Interviewer: The target is large ribosomal subunit protein uL10 from an Anaerolineae bacterium: MAITKSKKEQLIDAYIEQLTKSRAIVFSDYRGTSVQKIQKLRGQMRDYDTSIMVVKNTLIKIALERADMPIPEEHLTGPTAVVFLPDDTAAAAKALFEAAREVDSFSVKGAILEGQVLDADAAKELRNLPSRADVLGQLLGALQAPASELVRTLEAPASELYRTLQAPLRELALTIQSYADKGAQASA

The starting minibinder is: EITADEFLKELKELAEEYKRNPGEKDKYQDEFNDFKVEFFFYEYGYGELGKALDEFQKELDND

Backbone model:
Amino acid sequence: MAITKSKKEQLIDAYIEQLTKSRAIVFSDYRGTSVQKIQKLRGQMRDYDTSIMVVKNTLIKIALERADMPIPEEHLTGPTAVVFLPDDTAAAAKALFEAAREVDSFSVKGAILEGQVLDADAAKELRNLPSRADVLGQLLGALQAPASELVRTLEAPASELYRTLQAPLRELALTIQSYADKGAQASA
Amino acid sequence: EITADEFLKELKELAEEYKRNPGEKDKYQDEFNDFKVEFFFYEYGYGELGKALDEFQKELDND
Repeated sequence: MAITKSKKEQLIDAYIEQLTKSRAIVFSDYRGTSVQKIQKLRGQMRDYDTSIMVVKNTLIKIALERADMPIPEEHLTGPTAVVFLPDDTAAAAKALFEAAREVDSFSVKGAILEGQVLDADAAKELRNLPSRADVLGQLLGALQAPASELVRTLEAPASELYRTLQAPLRELALTIQSYADKGAQASA
Repeated sequence: EITADEFLKELKELAEEYKRNPGEKDKYQDEFNDFKVEFFFYEYGYGELGKALDEFQKELDND
């Protein structure tokens, strides 16, 4: 069955709606995953206010372009399912990776977080993305600390995280990607 | 936009066409993936349609 022009426009509009409502978007390869298993995964993720759609790659690319988002070509090859993560991204990401572990053939290829493209390793770190409340609490604690304690904190590995927590979420995505790259290089 | 009966009829027609052209797996896999896109877009339950989709995928995988 060929997707008609009218249907293509409906799909694009639906993708745009989901993209603009989502804090992060995860791209997954569903090759080898039965419809039954995808339906089960989709049902589990509804408890976390998270949508899953099987997409046509040419149409999701159009939707990304129209939403003024990057087009991660390397994540949009082969049969693709897209997971639309809400503002409480870490909780939904944890649930996604836990549920997907039981579906061996459903694998995460990468993600977009606040307009920044992430690879598969960095997408796993979405599970550790601080909530807005956590960022504000950490910032308030740092502002109340004496200057000497701030110097000691800045000399620790956490100094990059401190600056990241004060930066826009776009900068946080870049920092998460950097840690994933360092970890991959260190452990070989 | 289409009924479940119309969806199933079109899927069966694609399956019959594939049976007449079994060496063209990649072509029919692409067309079949469009059915999956629509199945999840319309949020059909697994039921008869889901079983038909899984059965056709098994036939494609055996080519």

Designer: Every structure and change in binding here is predicted, not measured.

Interviewer: If Y42D/G45P were the only difference from the starting binder, would predicted binding remain the same?

Designer: No, it would increase. In the binder's second helix, Asp42 replaces tyrosine's hydrogen bond and packing against target Lys7 with a salt bridge. Loop residue Pro45 makes no lasting contact, while binder Phe41 gains target Met53. Charge pairing or a stiffer loop could be responsible. This becomes the working design.

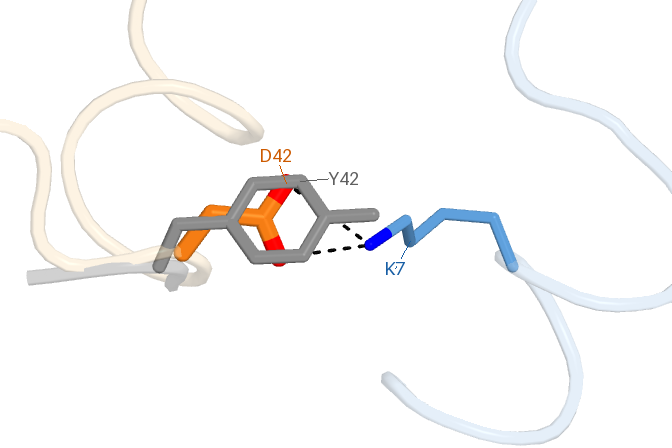
Y42D beside target Lys7, with the old side chain gray, the new one orange and target residues blue. Only one of the repeated predictions is pictured each time, with dashes for its possible hydrogen bonds; the text counts only contacts that most of the models share.

Interviewer: Should F35W/F41W be considered a gain-of-binding mutant?

Designer: No, it is predicted to lose heavily, with no reliable placement on the target. On the second helix, Phe35 rests against target Met1, and Phe41 against target Lys7, Gln10, Leu11, Ala14 and Met53. Tryptophan may be too bulky at either spot. Both phenylalanines stay.

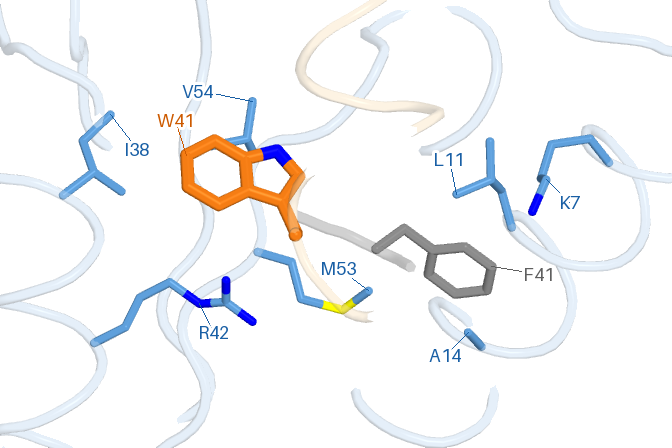
F41W overlaid on the earlier pose, near target Leu11, Ala14 and Met53.

Interviewer: For V37E, which way does predicted binding move?

Designer: Sharply downward, leaving no convincing complex. Val37, midway along the second helix, nestles against target Leu11, Val54, Val55 and Lys56. Burying a carboxylate in that largely greasy patch probably costs more than the nearby lysine can repay. Valine stays.

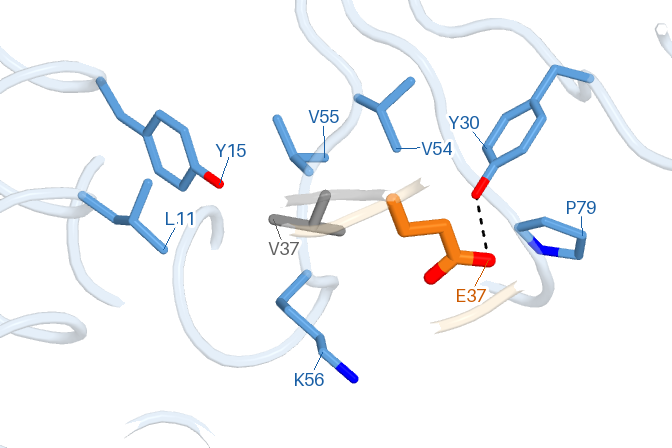
V37E among target Leu11, Val54, Val55 and Lys56.

Interviewer: Is D34Q/K36Y/G50M/D54Q predicted to strengthen or weaken binding?

Designer: To weaken it greatly, so it is dropped. No dependable pose emerges. In the working design, Asp34 pairs with target Lys56 and Lys36 lies against target Tyr30. On the third helix, Gly50 grazes target Val35, and Asp54 hydrogen-bonds to the target backbone at Val35 and Gln36. Losing the aspartates or crowding the glycine's space could each hurt.

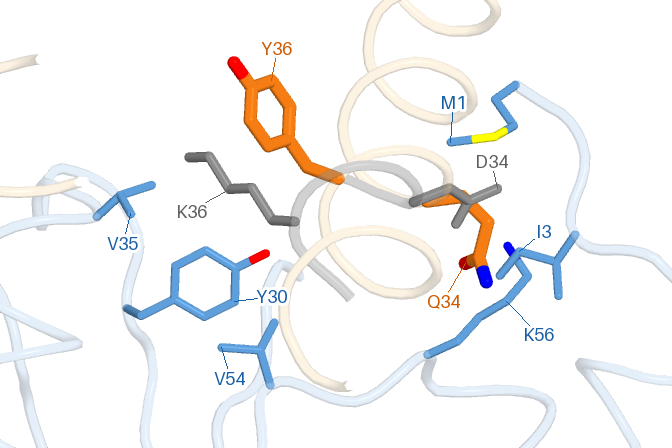
K36Y and D34Q overlaid on the earlier pose, near target Tyr30 and Lys56.

Interviewer: Should I expect F40T/L53F to leave binding intact, or change it?

Designer: Expect a change, much for the worse, with no trustworthy pose. Phe40, on the second helix, covers target Val35, Ile38, Gln39, Arg42 and Val54. Threonine would likely leave much of that bare, although enlarging third-helix Leu53 against target Val35 could also contribute. Neither is kept.

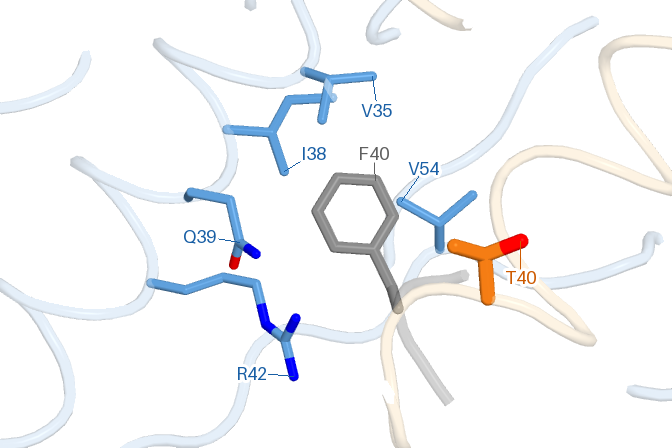
F40T overlaid on the earlier pose, facing target Val35, Ile38, Arg42 and Val54.

Interviewer: With K36Y as the only difference, would predicted binding remain the same?

Designer: Yes, about the same. Tyr36 keeps target Tyr30 and adds Val35, while binder Gln29 reaches target Pro79 and binder Asn33 hydrogen-bonds to target Tyr30. But Phe40 loses target Gln39, and Asp54 loses its bond to target Gln36. Gains and losses may cancel, so Lys36 stays.

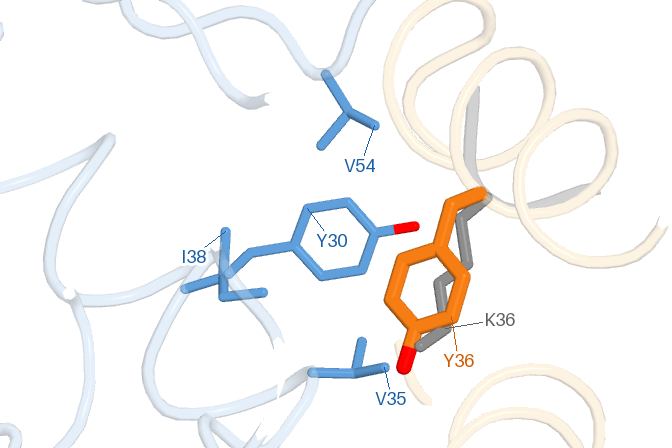
K36Y beside target Tyr30 and Val35.

Interviewer: Does F7L count as a predicted gain of binding?

Designer: No, it loses binding. Both side chains at this first-helix position touch target Met1, so the contacts don't explain it. The larger ring may support the binder's own fold better. Phe7 stays.

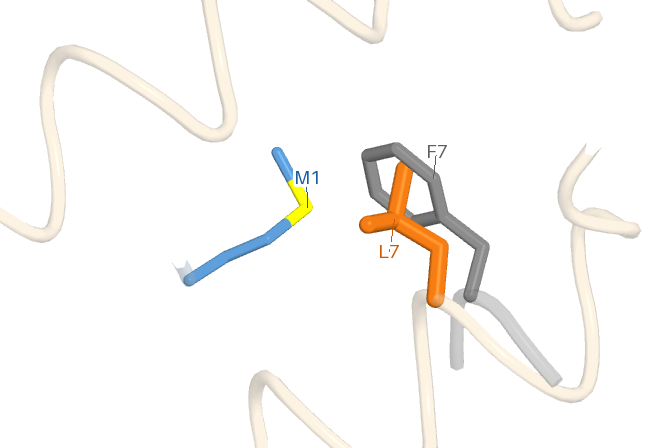
F7L next to target Met1.

Interviewer: What direction does the prediction take for E10L?

Designer: Upward: binding improves. This first-helix position also lies against target Met1 before and after. Leucine presumably suits methionine's nonpolar side chain better than charged glutamate does. Leu10 joins the working design.

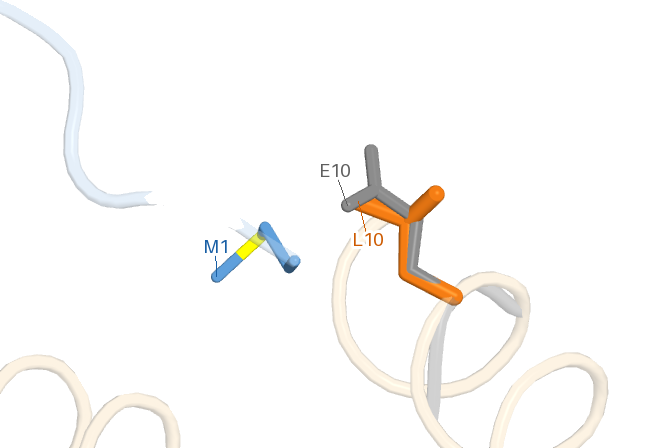
E10L next to target Met1.

Interviewer: Is V37L/E38A/F41Y/Y46D predicted to strengthen binding or weaken it?

Designer: To weaken it severely, with no credible docking. The mutant enlarges Val37 and adds a hydroxyl to Phe41, both beside target Leu11. It also trims Glu38, which touches target Met1 and Ile3, and puts a charge where loop residue Tyr46 covers target Val35 and Gln36. Any of these could spoil the fit, and none carries forward.

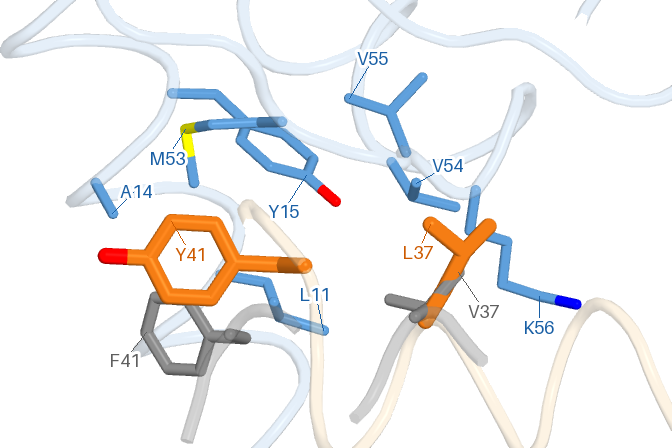
F41Y and V37L overlaid on the earlier pose, near target Leu11, Ala14 and Val54.

Interviewer: Would you expect E38Q/F40M/F41W/Y44Q to leave binding intact?

Designer: No, the prediction is far worse, and the mutant is set aside. Gln38 only brushes target Met1. Met40 loses side-chain packing with target Gln39 and Arg42, and Trp41 keeps only target Lys7 and Leu11. Loop residue Gln44 preserves the backbone hydrogen bond to target Gln39. Binder Asp34, Lys36 and Val37 also shed contacts, suggesting that the helix sits less snugly.

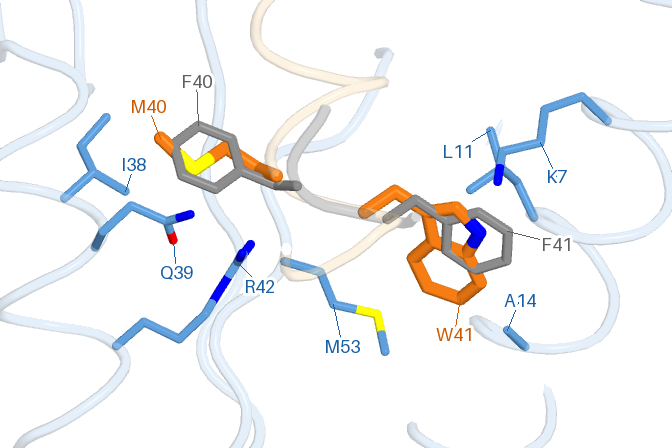
F40M and F41W near target Lys7, Leu11, Ile38 and Arg42.

Interviewer: If E43R/G50S were the only change, would predicted binding hold steady?

Designer: No, it would fall steeply, with no reliable pose. Loop residue Glu43 forms salt bridges with target Arg42 and Arg46, so arginine probably turns attraction into repulsion. Serine might also crowd target Val35. Neither substitution is adopted.

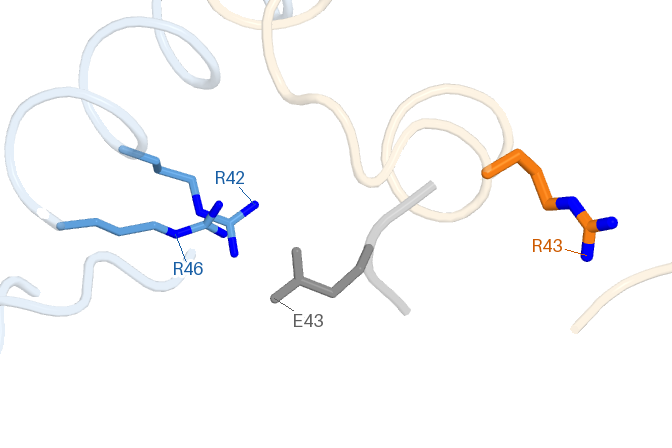
E43R overlaid on the earlier pose, facing target Arg42 and Arg46.

Interviewer: Should E43D be considered a gain-of-binding mutant?

Designer: No, it is predicted to be neutral. Aspartate keeps both salt bridges to the target's arginines, suggesting that charge matters more than reach. The working design is unchanged.

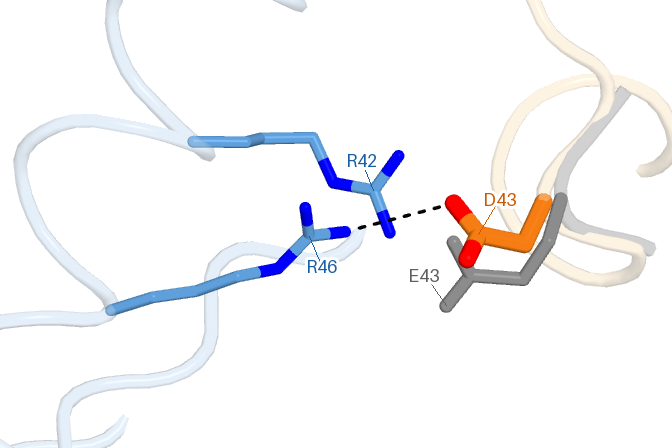
E43D facing target Arg42 and Arg46.

Interviewer: For Q29R/K36Y/D42Y/E43D, which way does predicted binding go?

Designer: Upward, and this becomes the working design. Second-helix Arg29 reaches target Pro79 and Arg31, despite the latter's like charge. Tyr36 extends from target Tyr30 to Val35, Ile38 and Val54, and hydrogen-bonds to the target backbone at Thr33 and Val35. Tyr42 trades the salt bridge for hydrogen bonds to target Lys7 and Gln10, while Asp43 pairs only with target Arg42. Binder Asn33 gains bonds to target Tyr30 and Val55, though a few packing contacts vanish elsewhere.

Interviewer: Can one substitution take the credit?

Designer: No. K36Y and E43D were each neutral alone, so the gain may come from the other two or from the combination.

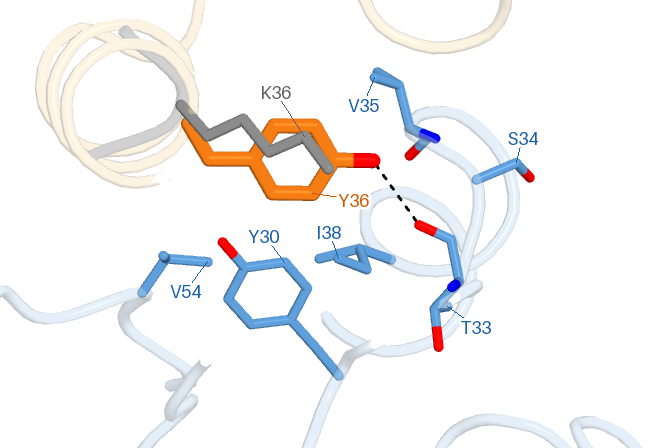
K36Y among target Tyr30, Thr33, Val35, Ile38 and Val54.

Interviewer: Is F40Y predicted to strengthen or weaken binding?

Designer: To weaken it greatly. Tyr40 touches the same target residues as phenylalanine, but Tyr36 loses both hydrogen bonds to the target backbone and Asn33 loses packing on target Tyr30. Binder Gln57 and Asp61 gain contacts at target Arg31 and Gly32, apparently without compensating. The hydroxyl may fit poorly in this mostly nonpolar site and shift the binder. Phe40 stays.

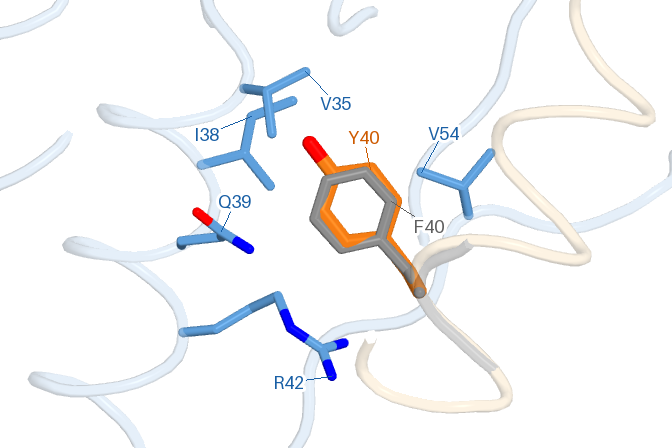
F40Y among target Val35, Ile38, Arg42 and Val54.

Interviewer: Should I expect Y42H to change binding or leave it intact?

Designer: Expect it to stay intact. Histidine keeps the hydrogen bond to target Lys7, though not the packing or the bond to target Gln10. The position seems to accept varied polar partners for that lysine. Tyr42 remains.

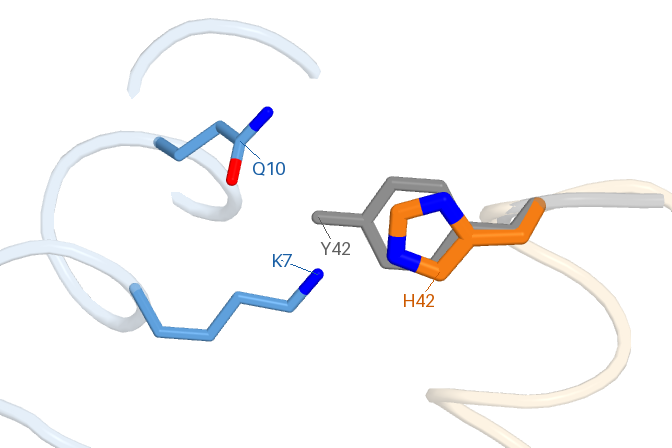
Y42H beside target Lys7 and Gln10.

Interviewer: With E1D/D34T/F40V/D43Q, would predicted binding remain the same?

Designer: No, it would drop drastically, leaving no convincing complex. Terminal Glu1 hardly meets target Lys7, so the other substitutions are likelier causes. They remove the acids that pair with target Lys56 and Arg42, and shrink Phe40 to valine. The mutant is discarded.

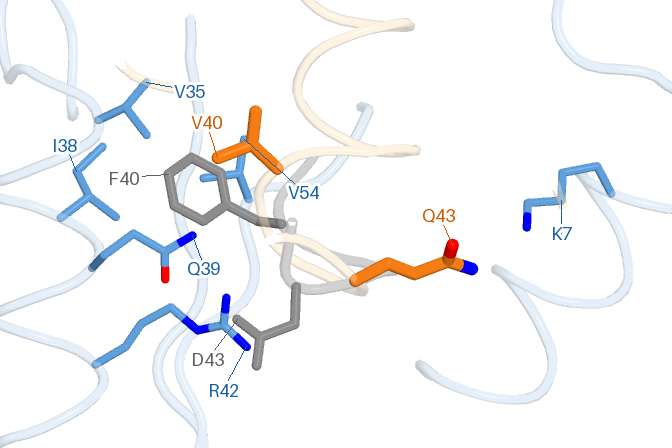
F40V and D43Q overlaid on the earlier pose, near target Ile38, Arg42 and Val54.

Interviewer: Which design is best overall?

Designer: The one carrying E10L/Q29R/K36Y/E43D/G45P, with position 42 back to tyrosine. It has a confidently modelled interface and far better predicted binding than the start: EITADEFLKLLKELAEEYKRNPGEKDKYRDEFNDFYVEFFFYDYPYGELGKALDEFQKELDND

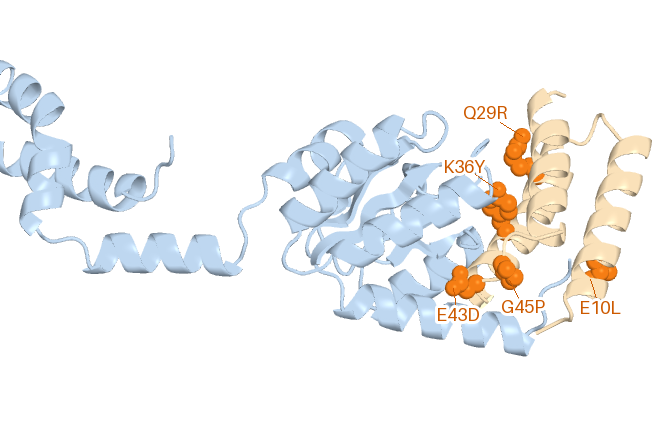
The final complex, with the target pale blue, the binder pale orange and side chains that differ from the start as orange spheres.

Interviewer: What does this target want from a binder?

Designer: The predictions favor a closely fitted nonpolar face on the second helix: Val37 against target Leu11 and Val54, Phe40 against target Val35 and Ile38, and Phe41 against target Leu11, Ala14 and Met53. Near target Met1, they prefer Leu10 and Phe7.

Around that core, the favored design has acids at 34 and 43 facing target Lys56 and Arg42, a hydrogen-bonding side chain at 42, and Tyr36 alongside Arg29. Its third-helix Asp54 bonds to the target backbone.

The clearest things to avoid are a negative charge at 37 and a hydroxyl on the ring at 40. Shrinking Phe40, enlarging Phe41 and removing those acids also look unfavorable, though that evidence comes only from mutants with several substitutions.